# Fitting a nanobody to the small subunit of exonuclease VII

The target is the Rhodobacter small subunit of exodeoxyribonuclease 7, an enzyme that degrades single-stranded DNA.

Target sequence: MDDSDISGMTFEQAMAALEQVVNQLERGEVALDQSVRLSERGAKLKERCAMLLKEAEERVEKILLGEGGVPAGTVAVEGL

The binder is a nanobody, numbered sequentially along its chain, with binding loops CDR1, CDR2 and CDR3.

Starting design: EVQLVESGGGLVQAGGSLRLSCVASGIKIGNNQMAWYRQPPGNERDWVATIYGGSLNYADSVKGRFTVSRDNAKNTLYLQMNSLEPEDTATYYCWDYVFGIWGQGTLVTVSS

Predicted structure:
Amino acid sequence: MDDSDISGMTFEQAMAALEQVVNQLERGEVALDQSVRLSERGAKLKERCAMLLKEAEERVEKILLGEGGVPAGTVAVEGL
Amino acid sequence: EVQLVESGGGLVQAGGSLRLSCVASGIKIGNNQMAWYRQPPGNERDWVATIYGGSLNYADSVKGRFTVSRDNAKNTLYLQMNSLEPEDTATYYCWDYVFGIWGQGTLVTVSS
């Protein structure tokens, strides 16, 4: 199938799916062509997780600095 | 070759029950994060329920009426639907988050 569903995942969904992708690959029970497909999906899930963390950091930064976002002394804090 | 195939849909009166099956082939579903979605006629797909490990989550509209289970020996995910309402009319799809695949769907029609 395609990976268009990933853009709608929450962080928890993407992390859970990524962990299970890794588990499926580690067990060695997946055929070679499916292993390539699954590895590609894992990379996209990892990117989704990274993007969501970045967005959370940017939202926190805007709260601390307001509009304009000049990072002078910026500190990431818990936000979302 | 990798497929999810739903079955068990049909016409049922309000208050009735149906059990949907989603049989996987070409993969082992194991404890994969999986879900049921539904698409009412002319609308987008709506999330119904998710199973991950031992955790089950349900949309508010179906809590207490729908139950997800799975049978790994049969490589099958189930959706037990009780106390059906006309608003439950939709094509029901199963989804595997790990492999990123949908089934073909099975139509459920609930008459008043």

The target's site is mostly helical, running from Gln13 through Gln20 to Gln24 and taking in Gln34, Leu38 and Arg41, with Asp5 and Met9 near the N-terminus. Every structure and outcome here is a computed prediction, not a lab measurement. Each step changes the template, meaning the best design so far.

## The loops around the target's Gln20

Step 1 changes Asn31 to Asp in CDR1, Tyr52 to Leu in CDR2 and Gly100 to Lys in CDR3. Asn31's backbone hydrogen-bonds to the target's Gln20, Tyr52 rests against Ala16 and Gln20, and Gly100 grazes the N-terminus, Arg37 and Arg41. Predicted affinity moves downward. The model cannot place this variant confidently, leaving no contacts to explain why.

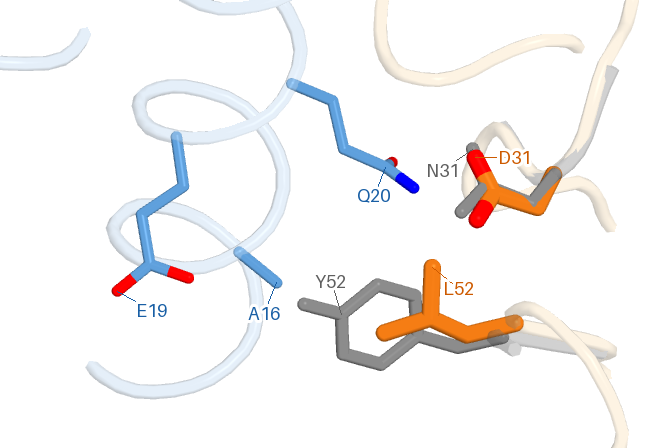
Tyr52 to Leu and Asn31 to Asp, overlaid on the template's pose near target Ala16 and Gln20, with old side chains gray, new ones orange and target residues blue. Throughout, dashed lines are the polar contacts of just the one model drawn; some don't hold up in repeat predictions, and the text doesn't count them.

Step 2 tries Gln33 to Trp, Tyr52 to Thr and Gly100 to Met. Gln33, in CDR1, hydrogen-bonds to the target's Gln13 backbone and, through its own backbone, to Gln20. The changes weaken predicted binding. No reliable pose emerges; tryptophan may be too bulky to take over glutamine's role.

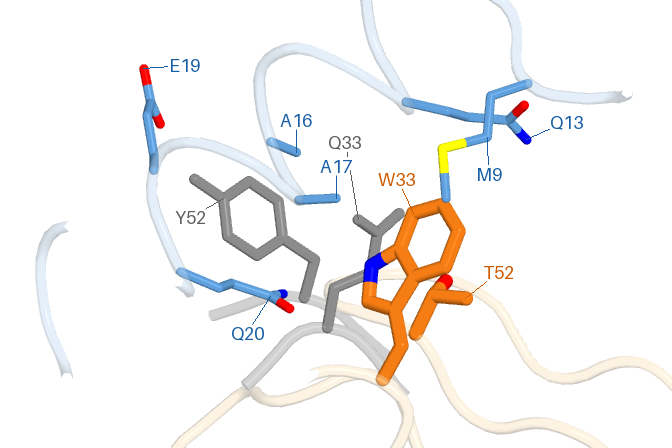
Gln33 to Trp and Tyr52 to Thr, near target Gln13, Ala16 and Gln20.

Step 3 combines Asn32 to Leu, Tyr52 to Lys and Gly100 to His. Asn32, also in CDR1, hydrogen-bonds to the target's Gln24. This is likely a setback, and the pose is again uncertain. Every variant so far replaces both Tyr52 and Gly100, so neither can be blamed alone.

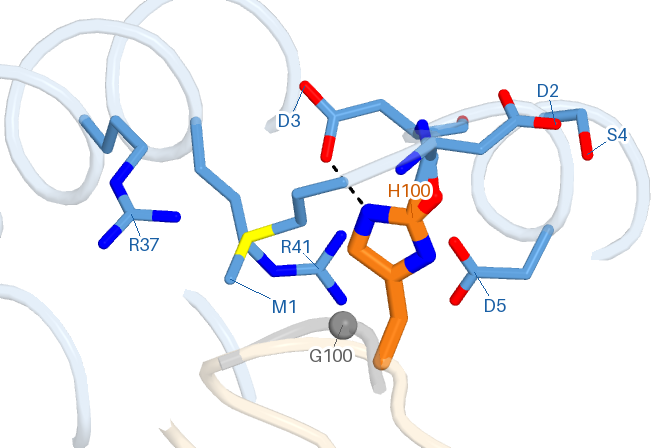
Gly100 to His, near the target's N-terminal residues, Arg37 and Arg41.

## CDR3 along the target's Arg41

Step 4 changes Tyr97 to Arg and Val98 to Ile, both in CDR3. Tyr97 lies against the target's Met9, Val98 against Gln20 and Val21, and both backbones hydrogen-bond to Arg41. Modelled affinity falls, with no dependable pose. A positive charge so near the target's Arg41 may be unwelcome.

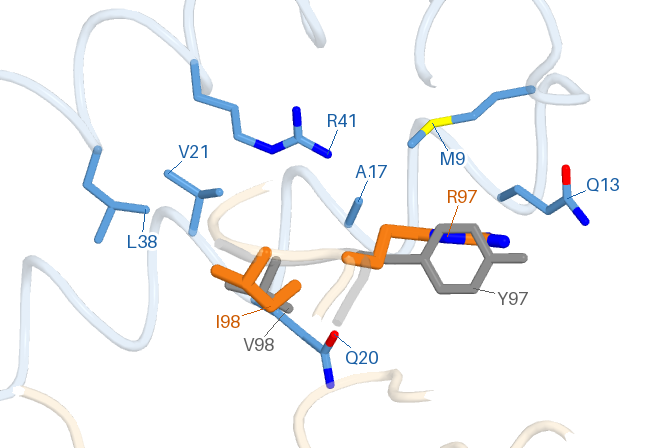
Val98 to Ile and Tyr97 to Arg, near target Met9, Val21 and Arg41.

Step 5 works on the same contacts with Tyr97 to Gln and Val98 to Ile, adding Tyr52 to Ser. The expected effect is weaker binding, and the model settles on no pose. Glutamine is neutral, so losing the ring at 97 could matter beyond charge, though both steps also share Ile98.

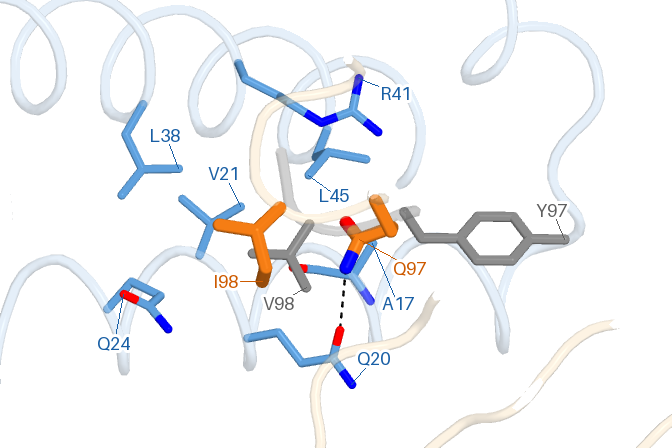
Val98 to Ile and Tyr97 to Gln, near target Gln20, Val21 and Arg41.

## CDR1 and CDR2 on the glutamine-rich helix

Step 6 changes Asn32 to Arg, Gly54 to Asp and Ser55 to Glu. Asn32 bonds to the target's Gln24, while the CDR2 pair makes no lasting contact. The prediction is a setback. With the binder's placement unclear, the cause stays open.

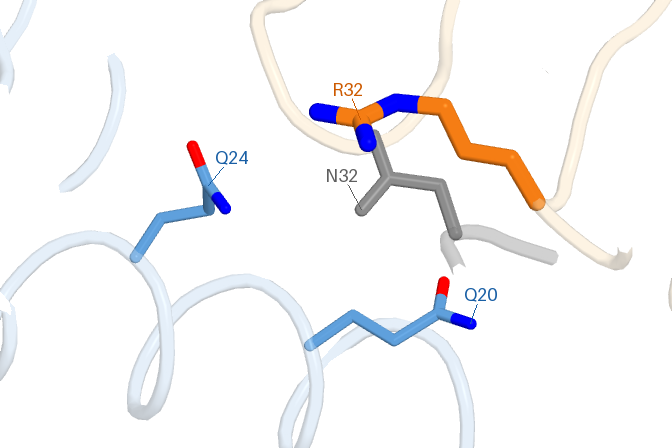
Asn32 to Arg, beside target Gln20 and Gln24.

Step 7 pairs Asn31 to Asp with Tyr52 to Asn, at positions that both touch the target's Gln20. Predicted affinity moves upward, and this becomes the template. Asp31 keeps the backbone hydrogen bond, while Asn52 replaces ring packing with a hydrogen bond to Gln20. Amides pair well with each other, which may explain the gain, although neither change is tested alone.

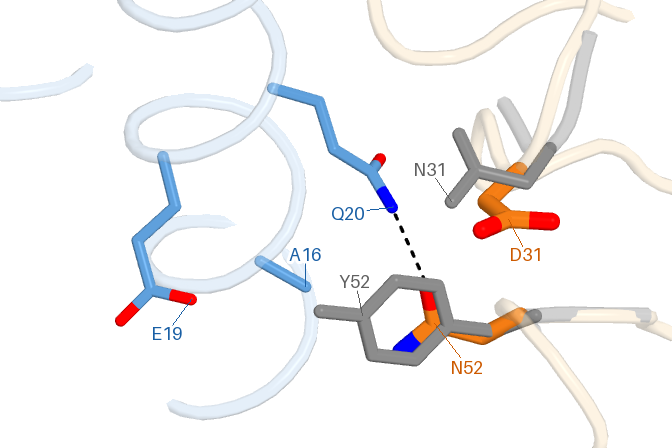
Tyr52 to Asn and Asn31 to Asp, near target Ala16, Glu19 and Gln20.

## CDR3 from the target's Asp5 to Leu38

Step 8 makes Gly53 to Gln, Trp95 to His and Tyr97 to Phe. Gly53, in CDR2, has no steady partner, Trp95 leans on the target's Asp5, and Tyr97's backbone bonds to Arg41. Together they greatly strengthen predicted binding, and all are carried forward.

His95 both packs against the target's Asp5 and hydrogen-bonds to it. Phe97 keeps the Arg41 bond and nestles against Met9 and Gln13, while Gln53 only brushes Gln20. A smaller polar ring beside a carboxylate and a nonpolar ring beside methionine plausibly outweigh the binder's lost contacts, from Val2 to Gln34 and from Lys28 to Gln24.

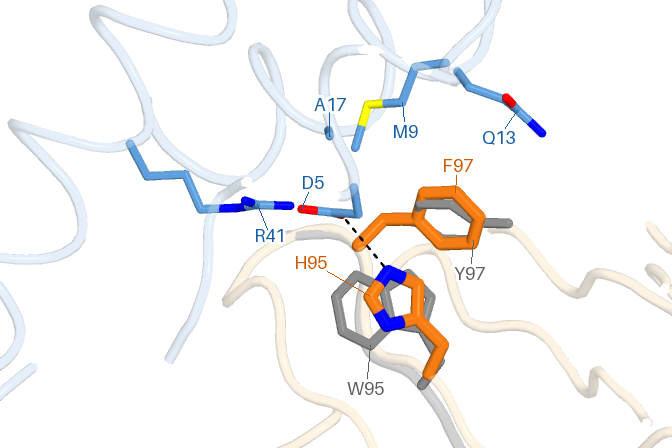
Tyr97 to Phe and Trp95 to His, near target Asp5, Met9, Gln13 and Arg41.

Step 9 brings Lys28 to Thr, Asp96 to Glu and Val98 to Ile. Lys28, in CDR1, now has no steady contact, Asp96 skims the target's Arg41, and Val98 sits against Gln20 and Val21. This is likely an improvement, and it becomes the template.

Ile98 packs against the target's Gln20 and Gln24 and keeps the Arg41 bond; Thr28 and Glu96 make no regular contact. Elsewhere, binder Thr50 gains a hydrogen bond to Gln13, Phe97 reaches Ala17, and Asn32 trades its Gln24 bond for packing on Gln20. Asp31 loses its Gln20 bond and Phe99 leaves Gln24. The benefit may come from this general reseating.

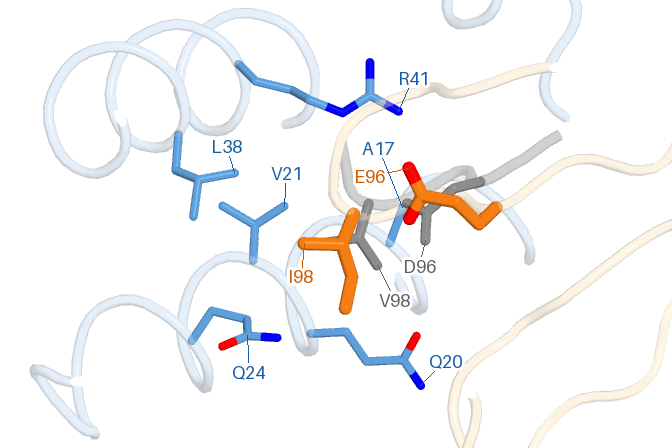
Val98 to Ile and Asp96 to Glu, near target Gln20, Gln24 and Arg41.

Step 10 tries Asn32 to Tyr, His95 to Arg and Phe97 to Ile, where the template touches the target's Gln20, Asp5, and Met9 and Ala17, respectively. Computed affinity drops sharply, and no convincing pose remains. Arginine could pair with Asp5 in principle, but may fit less well than compact histidine, and isoleucine lacks phenylalanine's flat face.

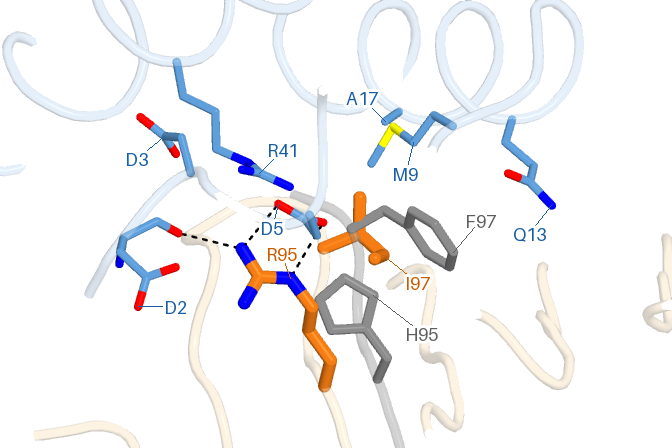
Phe97 to Ile and His95 to Arg, near target Asp5, Met9 and Ala17.

Step 11 changes Gln33 to His, Phe97 to Tyr and Phe99 to Tyr. Gln33 spans the target's Gln13, Ala16 and Gln20, Phe97 covers Met9 and Ala17, and Phe99 meets Gln34 and Leu38. Predicted binding weakens greatly, with no trustworthy pose. Earlier templates accommodate Tyr97, so losing Gln33 or putting a hydroxyl near Leu38 may contribute.

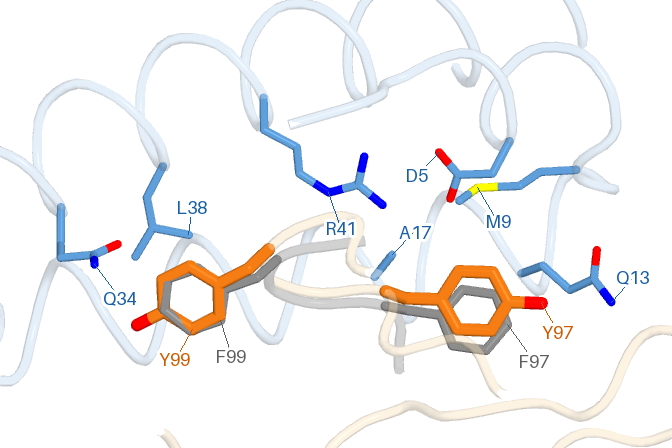
Phe99 to Tyr and Phe97 to Tyr, near target Met9, Gln34 and Leu38.

## Around the target's Gln13 and Ala16

Step 12 combines Asn32 to Glu, Gln33 to Leu and Ile98 to Leu. All three old residues touch the target's Gln20, and Gln33 also bonds to Gln13's backbone. This is likely a major setback. Glu32 still packs on Gln20, and Leu98 adds Val21 and Leu38. But Leu33, while keeping the packing, cannot make the Gln13 bond, and Asn52's bond to Gln20 disappears. Extra nonpolar contact apparently does not compensate.

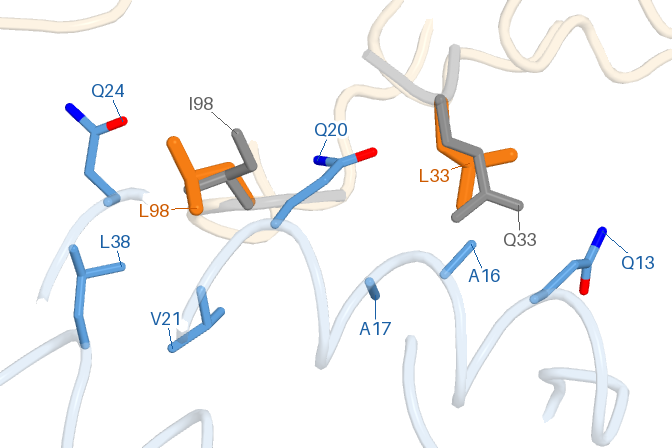
Ile98 to Leu and Gln33 to Leu, near target Gln13, Gln20, Val21 and Leu38.

Step 13 makes Ile27 to Leu, Asp31 to Ile and Gln33 to Pro, all in CDR1. Ile27 has no steady contact, Asp31 grazes the target's Gln20, and Gln33 bonds to Gln13 and Gln20. Predicted affinity moves far downward. Leu27 and Ile31 leave their contacts much as before. Pro33 packs on Ala16 and Gln20 but makes neither hydrogen bond, a probable cause, and Asn32 and Asn52 lose their hold on Gln20.

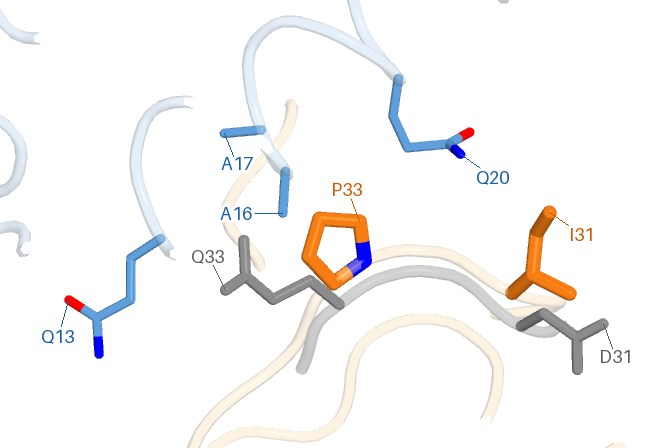
Gln33 to Pro and Asp31 to Ile, near target Gln13, Ala16 and Gln20.

Step 14 changes Asn32 to Gly, Asn52 to Tyr and Phe99 to Met. The asparagines engage the target's Gln20, and Phe99 lies against Gln34 and Leu38. The model expects much weaker binding. Gly32 hardly reaches Gln20, Tyr52 turns to Ala16 and a hydrogen bond with Glu19, and Met99 swaps Gln34 for Arg37. A looser grip on Gln20 is one plausible reason.

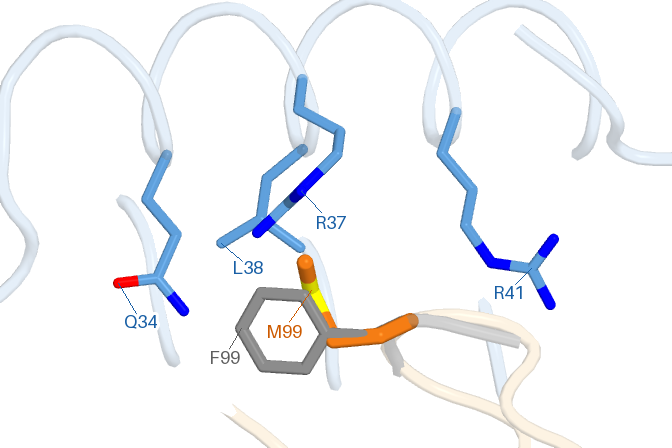
Phe99 to Met, near target Gln34, Arg37 and Leu38.

Step 15 tries Gln33 to Pro, Asn52 to Tyr and Glu96 to Asp. Gln33 and Asn52 both hydrogen-bond to the target's Gln20, while Glu96 has no steady partner. A large setback is predicted. Each new residue has appeared in a design with a modelled pose, yet this combination has no confident one, perhaps because both Gln20 bonds go at once.

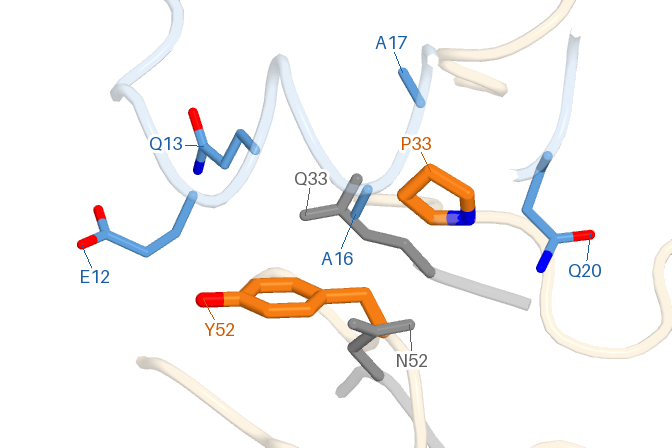
Gln33 to Pro and Asn52 to Tyr, near target Gln13, Ala16 and Gln20.

Step 16 combines Asp31 to Gln, Asn32 to Leu and Phe97 to Val. Asp31 brushes the target's Gln20, Asn32 packs against it, and Phe97 covers Met9 and Ala17. Modelled affinity falls steeply. Gln31 and Leu32 touch only lightly. Val97 keeps the backbone bond to Arg41 but loses the packing, and although Ile98 picks up Ala17, Gln33 and Thr50 both release Gln13. The ring at 97 may help support those contacts.

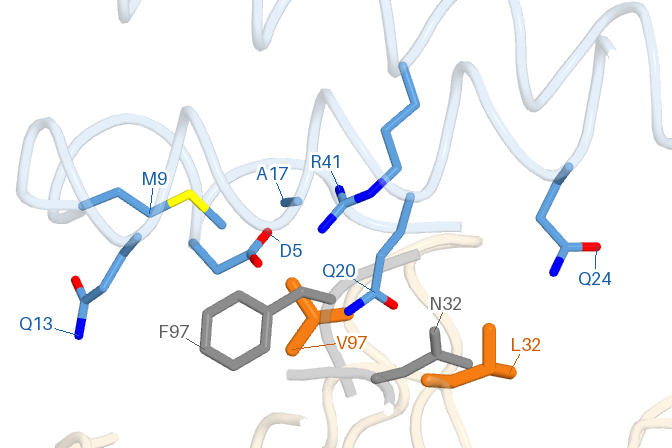
Phe97 to Val and Asn32 to Leu, near target Met9, Gln13, Ala17 and Gln20.

## The whole interface

The best design is the template from step 9, with a confidently modelled interface and far better predicted binding than the start. It carries Thr28, Asp31, Asn52, Gln53, His95, Glu96, Phe97 and Ile98.

Final design: EVQLVESGGGLVQAGGSLRLSCVASGITIGDNQMAWYRQPPGNERDWVATINQGSLNYADSVKGRFTVSRDNAKNTLYLQMNSLEPEDTATYYCHEFIFGIWGQGTLVTVSS

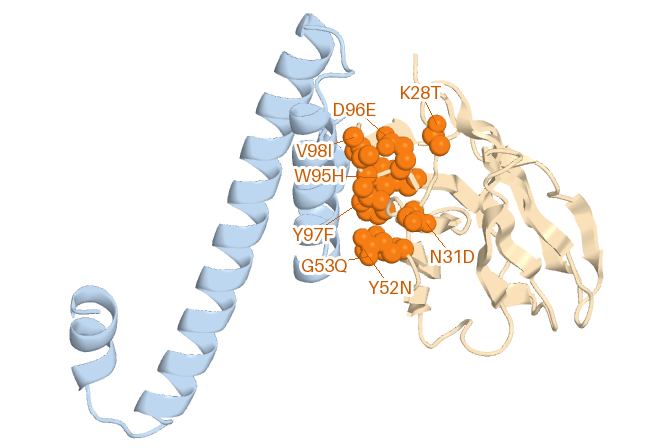
The final complex, with the target pale blue, the binder pale orange and side chains that differ from the start as orange spheres.

Along the target's glutamine-rich helix, the predictions favor modest polar side chains: binder Gln33 and Thr50 bonding to Gln13, and Asn32 and Asn52 engaging Gln20. In CDR3 they favor histidine at 95 for the target's Asp5, which framework Trp102 also touches, and nonpolar residues beyond it. Phe97 covers Met9 and Ala17, Ile98 meets Gln20 and Gln24, and Phe99 lies on Gln34 and Leu38, while the backbone at 97 and 98 holds Arg41.

The predictions disfavor replacing the binder's Gln33 or Asn32, removing the ring at 97, and giving up hydrogen bonds to the target's Gln13 and Gln20 for more packing. Because changes always come in groups, these preferences are inferences from combinations.